# Recognition of an ester cyclase by a nanobody

The target is an ester cyclase from a Rubrobacteraceae bacterium.

Target sequence: MSVEENKAIVRREQGELWNHTGSLDAAAELFAPDRVEDAKLEAANVRRGFPDLESTIEDLIAERDKVVAHWRAQATHQGEYMGIPPTGNRVNFRGISIYRIEGGQIAESWGVSDLLGLMQQLGAIREPGQAQGA

Starting nanobody, numbered sequentially: EVQLQASGGGFVQPGGSLRLSCAASGATFSNSYMGWFRQAPGKEREFVSAIIDYIEVTHYYADSVKGRFTISRDNSKNTVYLQMNSLRAEDTATYYCAWGRVSRGLVGPTYWGQGTQVTVSS

Modelled complex:
Amino acid sequence: MSVEENKAIVRREQGELWNHTGSLDAAAELFAPDRVEDAKLEAANVRRGFPDLESTIEDLIAERDKVVAHWRAQATHQGEYMGIPPTGNRVNFRGISIYRIEGGQIAESWGVSDLLGLMQQLGAIREPGQAQGA
Amino acid sequence: EVQLQASGGGFVQPGGSLRLSCAASGATFSNSYMGWFRQAPGKEREFVSAIIDYIEVTHYYADSVKGRFTISRDNSKNTVYLQMNSLRAEDTATYYCAWGRVSRGLVGPTYWGQGTQVTVSS
């Protein structure tokens, strides 16, 4: 698969799974078979909390079998998310995701986001962790 | 395939302590969420506590349990614990453990264990 074909897969994944106007059923075409149900559940969980979710790719970089997306998301907290009842708060957060494409499908994905910022916007504050190894 | 088995529930008087365990198999600990939720009769399921392994290991607690509950993990036993101290009647619920892969740096449970009942009563 070319890097441009790999980028197109990730653009479609963002449009279908991480935007409220998209269809979660697209996961069956975009993900390796063993990832399809997890991908649908992960997106559905977020969309339940944020039924107006919109995500935009800020940058998209690809090399070999990897695609990197810098994305930004906007939403309103109108549903339950991680046990937090809806607050009505407008949220804005960013992240970077890394995808491995195999056979024209997403085989693995990793990512980071401003989770602290999101939880603060929802009124949930991260507690200090257990002592970390030195 | 991820399988989660929660245990350690029981009856306890107010002010008492219990330790819940959640044994996991098939779960990957890196880039993952492991959490505890609870549901009292007639109420919605609510978040209790979580360990998120995402860049570094962090711990989260619902406001209602801060300072009383402690979540911990034993990687050698593939098990997560919830130490519950200073228990109150309002902590009475079925407690569920959950696991999820961290996707796009976003977290949330995708697999659930069976519940274990905690009852706090005189």

All structures and binding effects described here are computed predictions, not laboratory measurements.

## 1. E56H and R104V

The E56H (CDR2) and R104V (CDR3) substitutions reduce predicted affinity for the target. In the parent sequence, E56 makes no lasting contact, while R104 lies against target W18 and W71 and hydrogen-bonds to target S55. The candidate cannot be placed reliably, so the loss of arginine's reach is only a possible cause.

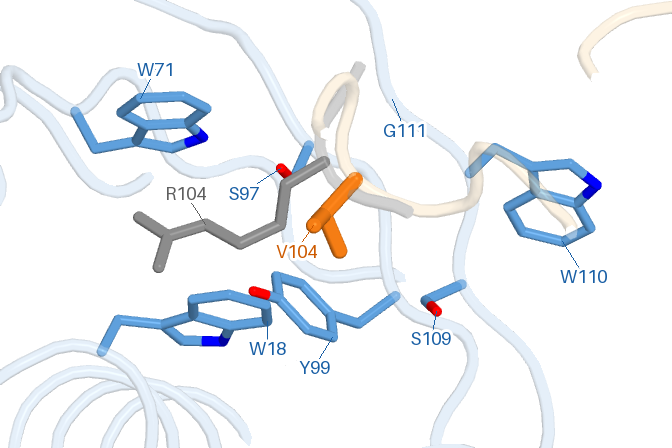
R104V near target W18 and W71, with the old side chain gray, the new one orange and target residues blue. Each close-up shows one of several predicted models, with close polar atoms joined by dashes; some don't hold up in repeat predictions, and the text doesn't count them.

## 2. T58K and G100A

Relative to the parent sequence, T58K (CDR2) and G100A (CDR3) make the predicted interaction weaker. Neither original residue steadily touches the target, and the candidate's binding mode is uncertain, so contacts offer no explanation.

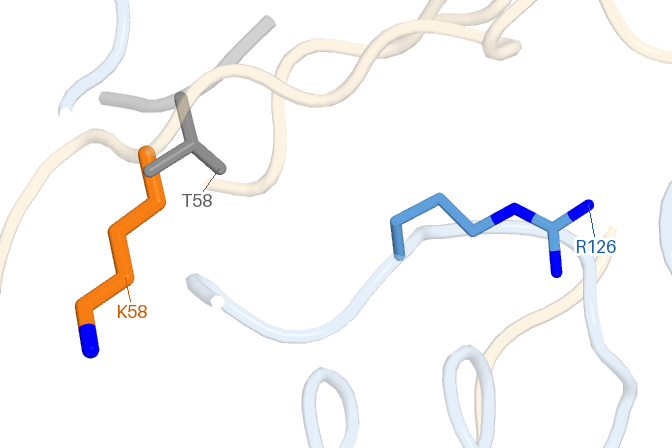
T58K with target R126.

## 3. Y33W and L106W

In the predictions, Y33W (CDR1) with L106W (CDR3) appears to boost binding greatly, and both are carried forward. Either residue at position 33 rests against target M82. W106 keeps leucine's contacts with target W18, V46 and F93 and adds F50, L53, Y81 and L118. The larger ring probably fills this hydrophobic pocket better, although neither mutation is tested alone.

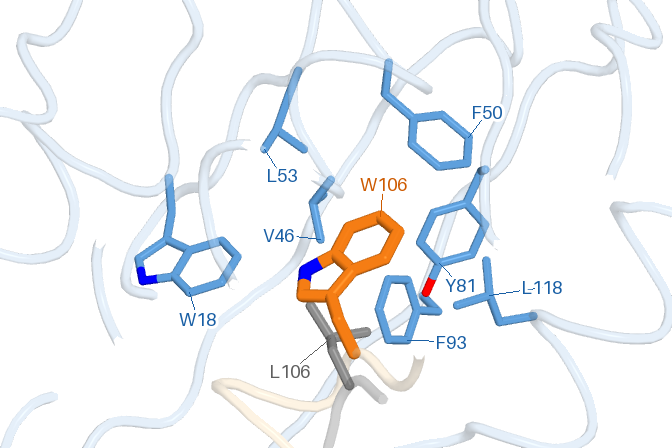
L106W among target W18, V46, F50, L53, Y81, F93 and L118.

## 4. R104D and G105T

Modeled here are R104D and G105T in CDR3, which appear to impair binding severely. R104 now hydrogen-bonds to target Q14 and Y99 and lies against W18 and W71, whereas the short aspartate only grazes the target around G111–L115. T105 keeps glycine's backbone bond to target S113 and meets W71, but the nanobody shifts and its Y54 loses target S113.

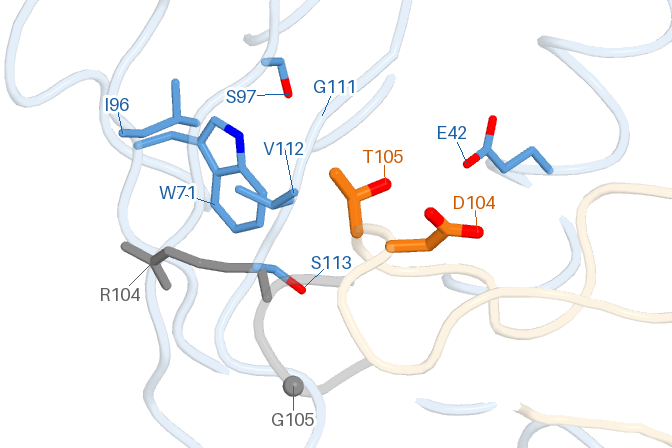
R104D and G105T near target W71 and S113, with the old binder laid onto the new pose.

## 5. S103R and G105N

The CDR3 substitutions S103R and G105N sharply reduce predicted affinity. In the parent sequence, S103 hydrogen-bonds to target E42, and the G105 backbone to target S113. No reliable arrangement emerges for the candidate, perhaps because larger residues disturb this loop.

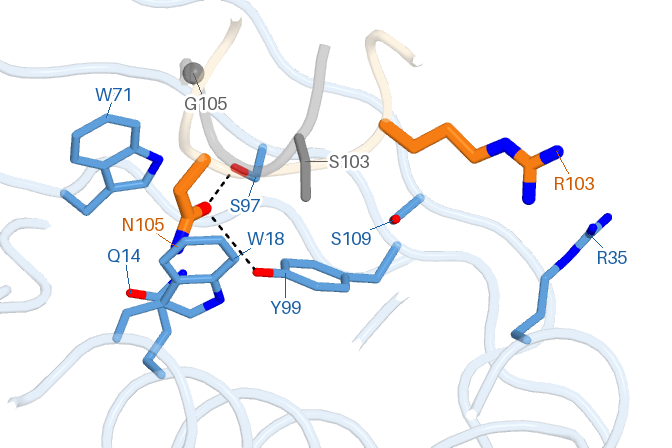
G105N and S103R near target W18, R35 and W71.

## 6. N31P and Y54L

Compared with the parent sequence, N31P (CDR1) and Y54L (CDR2) weaken the computed interaction. Proline gives up asparagine's faint contact with target S109–G111. Y54 lies along target G111–S113 and hydrogen-bonds to that backbone, while leucine, lacking a hydroxyl, merely brushes target V112. Either loss could contribute.

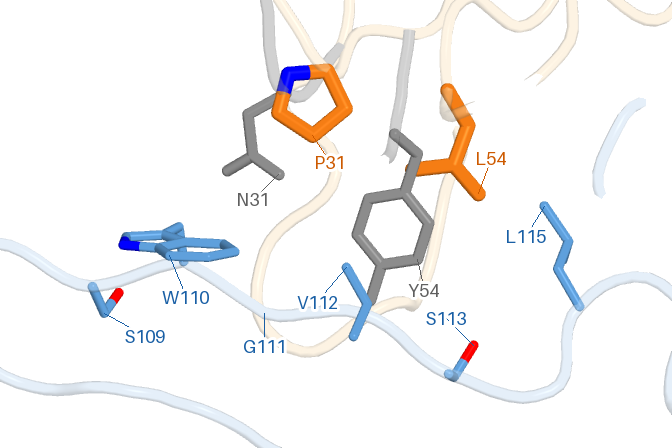
Y54L and N31P along target S109–S113.

## 7. N31D

As computed, N31D in CDR1 appears to compromise binding. Aspartate replaces a glancing contact with a hydrogen bond to target W110, and binder T110 gains contact with target E42. These gains do not explain the decline.

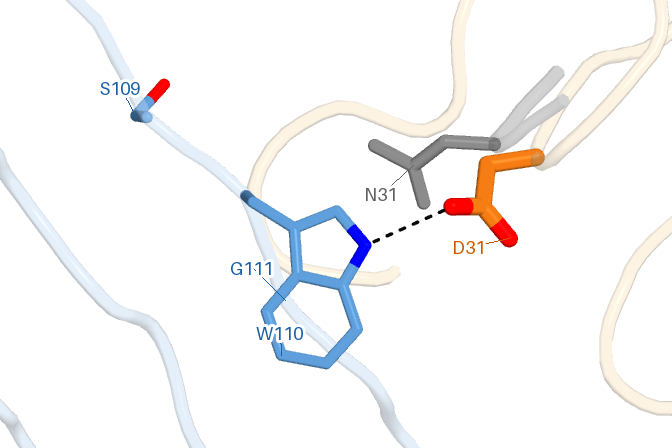
N31D beside target S109, W110 and G111.

## 8. P109R

The mutation modeled here is P109R in CDR3, and it appears to enhance binding, so it is retained. Proline's backbone bond to target N45 gives way to a light touch, and the nanobody repositions. Framework R45 now hydrogen-bonds to the backbone of target G83, and framework F47 meets target M119 and A124. Binder Y54 loses target S113, but binder R101 escapes the like charge of target R35. The benefit therefore seems indirect.

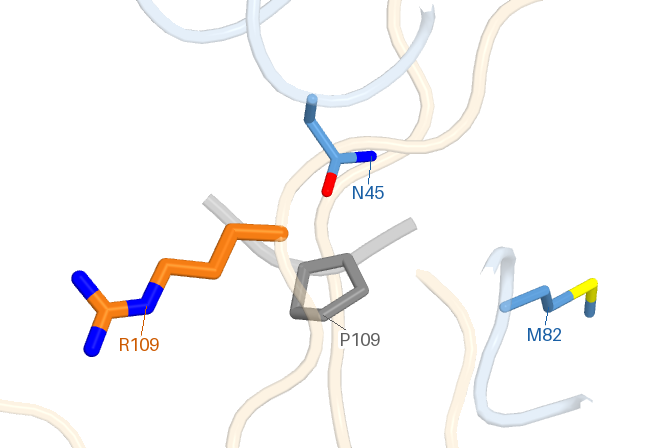
P109R with target N45 and M82.

## 9. T110S

The T110S substitution in CDR3 greatly reduces predicted affinity. Threonine hydrogen-bonds to the backbone of target G83, whereas serine only skims target M82. Binder V107 also loses its backbone bond to target N45. Since both residues carry a hydroxyl, threonine's methyl group may help hold the local geometry.

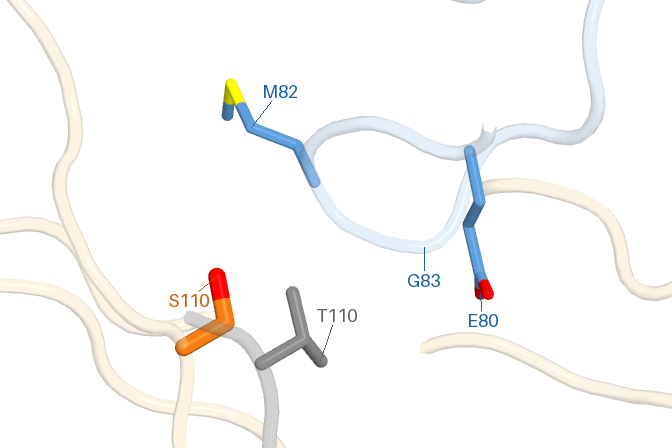
T110S beside target E80, M82 and G83.

## 10. F29L, V102I and R104N

Relative to the parent sequence, F29L (CDR1) with V102I and R104N (CDR3) makes the predicted interaction stronger, and all three are kept. Position 29 still has no stable contact, and position 102 still grazes target L115. Position 104 trades salt bridges with target E13 and E42, and contact with W18, for hydrogen bonds to target S109 and the W110 backbone. A compact amide may suit this strand, though its contribution is not isolated.

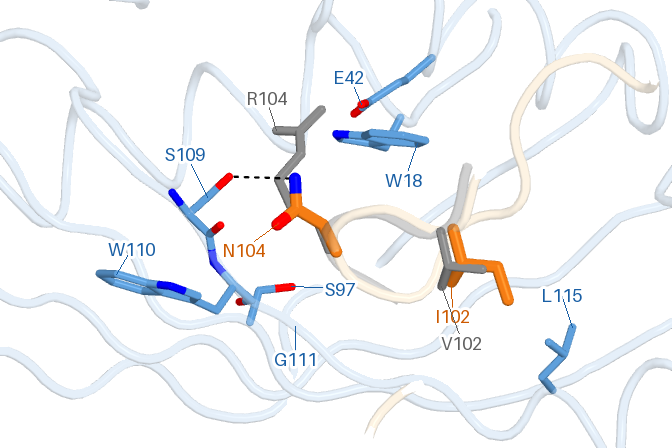
R104N and V102I with target S109, W110 and L115.

## 11. Y54S and G105F

In the calculations, Y54S (CDR2) with G105F (CDR3) appears to compromise binding. Serine forfeits tyrosine's hold on target G111 and V112. F105 reaches target W18, W71 and S97 but loses glycine's backbone pairing with target G111. The added packing seems not to repay these losses.

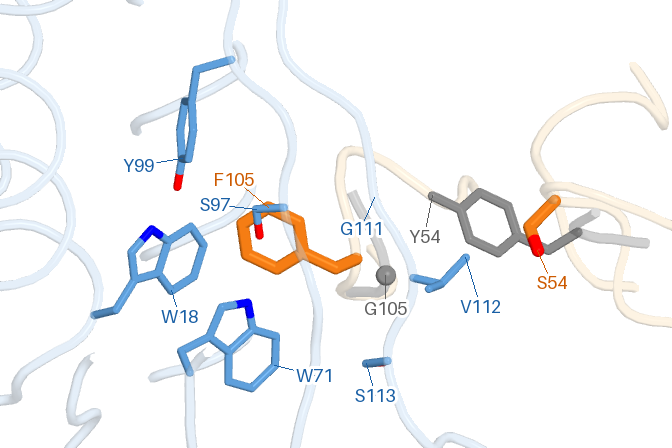
G105F and Y54S near target W18, W71, G111 and V112.

## 12. Y54L, N104F and G108M

This candidate models Y54L (CDR2) with N104F and G108M (CDR3), and binding appears impaired. L54 retains only target V112. F104 exchanges hydrogen bonds for contacts with target W18, F31 and Y99, while M108 keeps the backbone bond to target N45 and adds contact with E42. Binder G105 also loses its pairing with target G111, suggesting that greater bulk costs useful polar bonds.

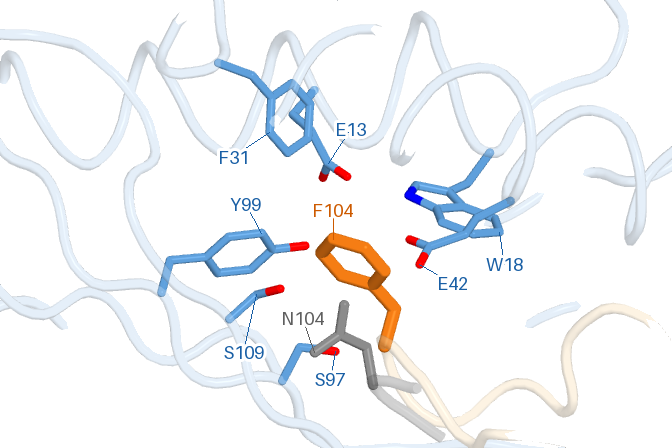
N104F among target W18, F31, Y99 and S109.

## 13. I52A, Y54T and G105D

The substitutions I52A and Y54T (CDR2) and G105D (CDR3) lower predicted affinity. Alanine loses most of isoleucine's contact with target M82 and L115, and threonine disengages from target G111 and V112. D105 adds hydrogen bonds to target S97 and the V112–S113 backbone but loses the G111 pairing. Lost hydrophobic contact and a partly buried charge are both plausible costs.

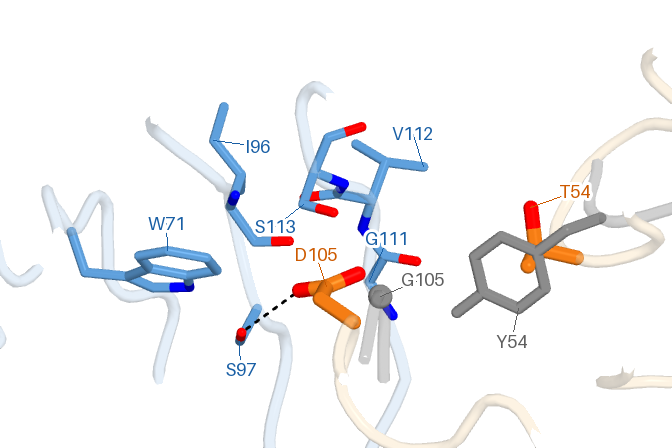
G105D and Y54T near target S97 and G111–S113.

## 14. Y54V and G100M

Against the parent sequence, Y54V (CDR2) and G100M (CDR3) strengthen the modeled interaction, and both are adopted. Valine loses tyrosine's hydrogen bond and only brushes target G111 and V112, so tyrosine is dispensable here. Unlike glycine, M100 rests against target M82, replacing binder W33 and I52 there. Binder N104 also gains hydrogen bonds to target S97. These gains may outweigh the losses, but neither mutation can be credited alone.

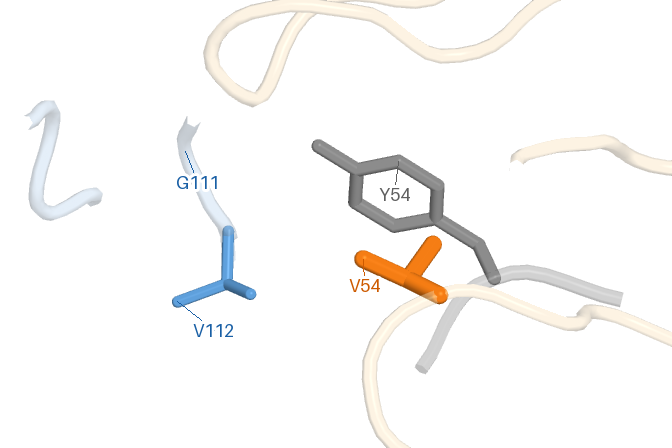
Y54V beside target G111 and V112.

## 15. I52L and V107S

By prediction, I52L (CDR2) with V107S (CDR3) appears to compromise binding. Leucine preserves contact with target L115. Serine keeps valine's backbone bonds to target N45 and Y81 but no longer reaches L115, and binder N104 loses target S97. A hydroxyl may be a poor substitute for valine's nonpolar surface.

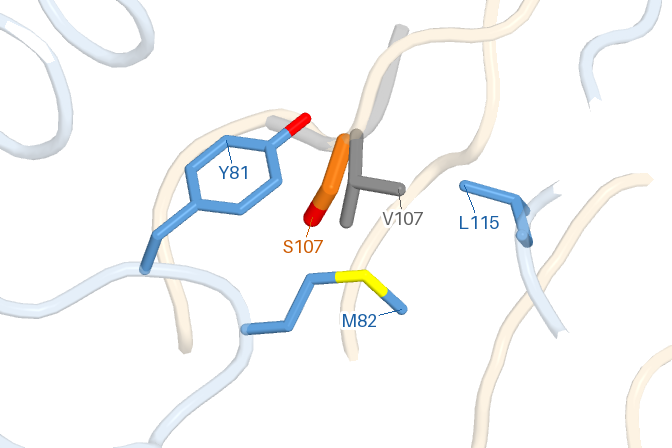
V107S with target Y81, M82 and L115.

## 16. M100N and G108S

Modeled in this case are M100N and G108S in CDR3, which appear to impair binding greatly. Polar asparagine abandons methionine's contact with target M82. S108 keeps the backbone bond to target N45 and touches E42, but neighboring binder V107 loses its own N45 bond and its contact with target L115. Both lost packing and a disturbed loop may matter.

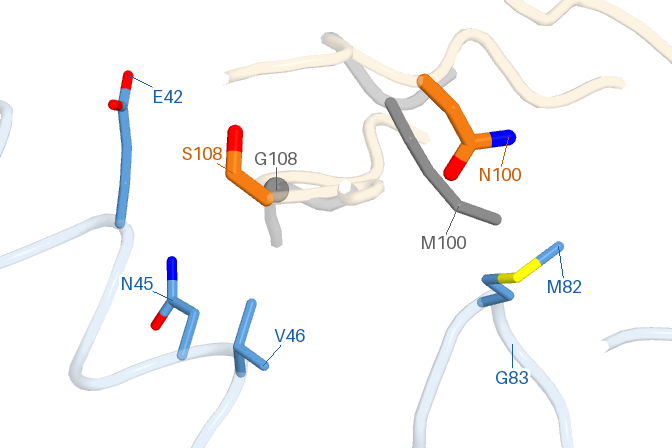
G108S and M100N near target E42, N45 and M82.

## 17. I55T and R109S

The I55T (CDR2) and R109S (CDR3) substitutions greatly reduce expected affinity. The more polar threonine loses isoleucine's contact with target V112. Position 109 touches the target only lightly either way, yet framework R45 loses its salt bridge to target E80 and its bond to G83. Position 109 may again act indirectly, though I55T could share the cost.

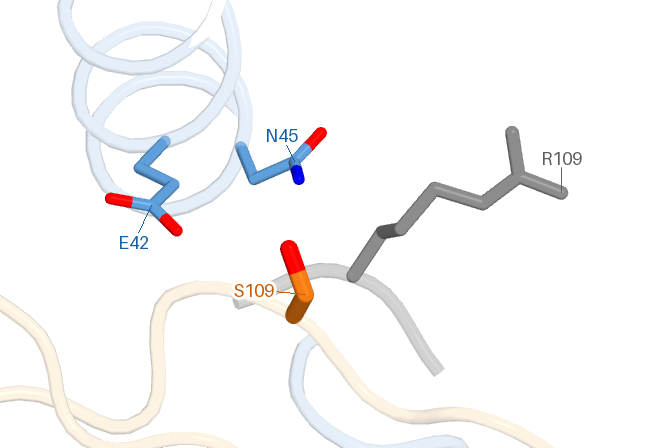
R109S beside target E42 and N45.

## 18. G105L

Relative to the parent sequence, G105L in CDR3 makes the predicted interaction much weaker. Leucine gains contact with target W18, W71 and S97, but the backbone pairing with target G111 disappears, as do binder N104's bonds to target S97. This single mutation suggests that glycine lets the loop sit close to the target strand, consistent with the decline of every candidate that replaces it.

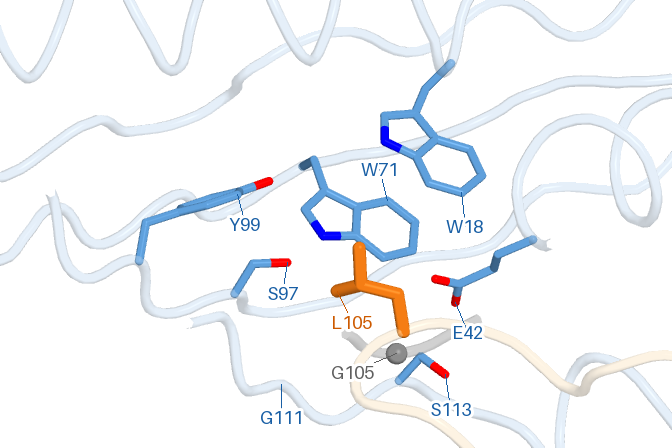
G105L among target W18, W71, S97 and G111.

## The resulting design

Candidate 14 is the best overall, with predicted binding far better than the starting nanobody's and a confidently modeled interface. It carries F29L, Y33W, Y54V, G100M, V102I, R104N, L106W and P109R.

Final sequence: EVQLQASGGGFVQPGGSLRLSCAASGATLSNSWMGWFRQAPGKEREFVSAIIDVIEVTHYYADSVKGRFTISRDNSKNTVYLQMNSLRAEDTATYYCAWMRISNGWVGRTYWGQGTQVTVSS

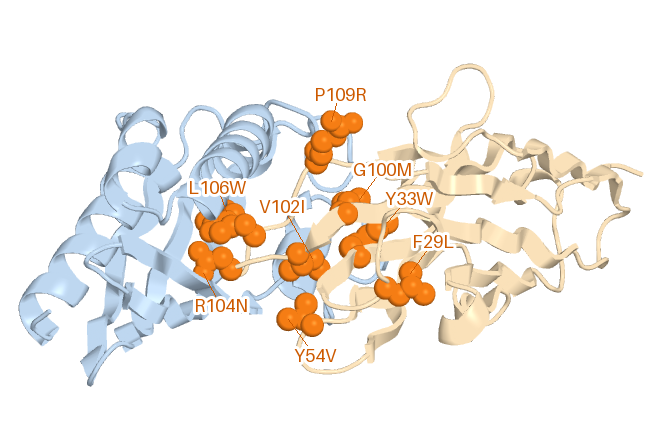
The final complex, with the target pale blue, the binder pale orange and side chains that differ from the start as orange spheres.

## What this target wants from a binder

The predictions favor an interface carried by CDR3. A large aromatic residue at binder position 106 fills the pocket lined by target W18, V46, L53, W71, A73 and F93. Glycine at 105 bonds to target G111 and S113, and threonine at 110 to target G83; single mutations support both choices.

Less directly, they favor small polar residues at binder 103 and 104, glycine at 108, and nonpolar side chains at 52, 55, 100 and 107 to cover target M82, V112 and L115. Arginine at 109 seems to help the framework engage the target around E80–G83 and A124.

The changes to avoid are any side chain at 105, serine at 110 and, probably, polar replacements at the nonpolar positions. Extra contacts tend not to improve predicted binding when they cost CDR3 its backbone hydrogen bonds.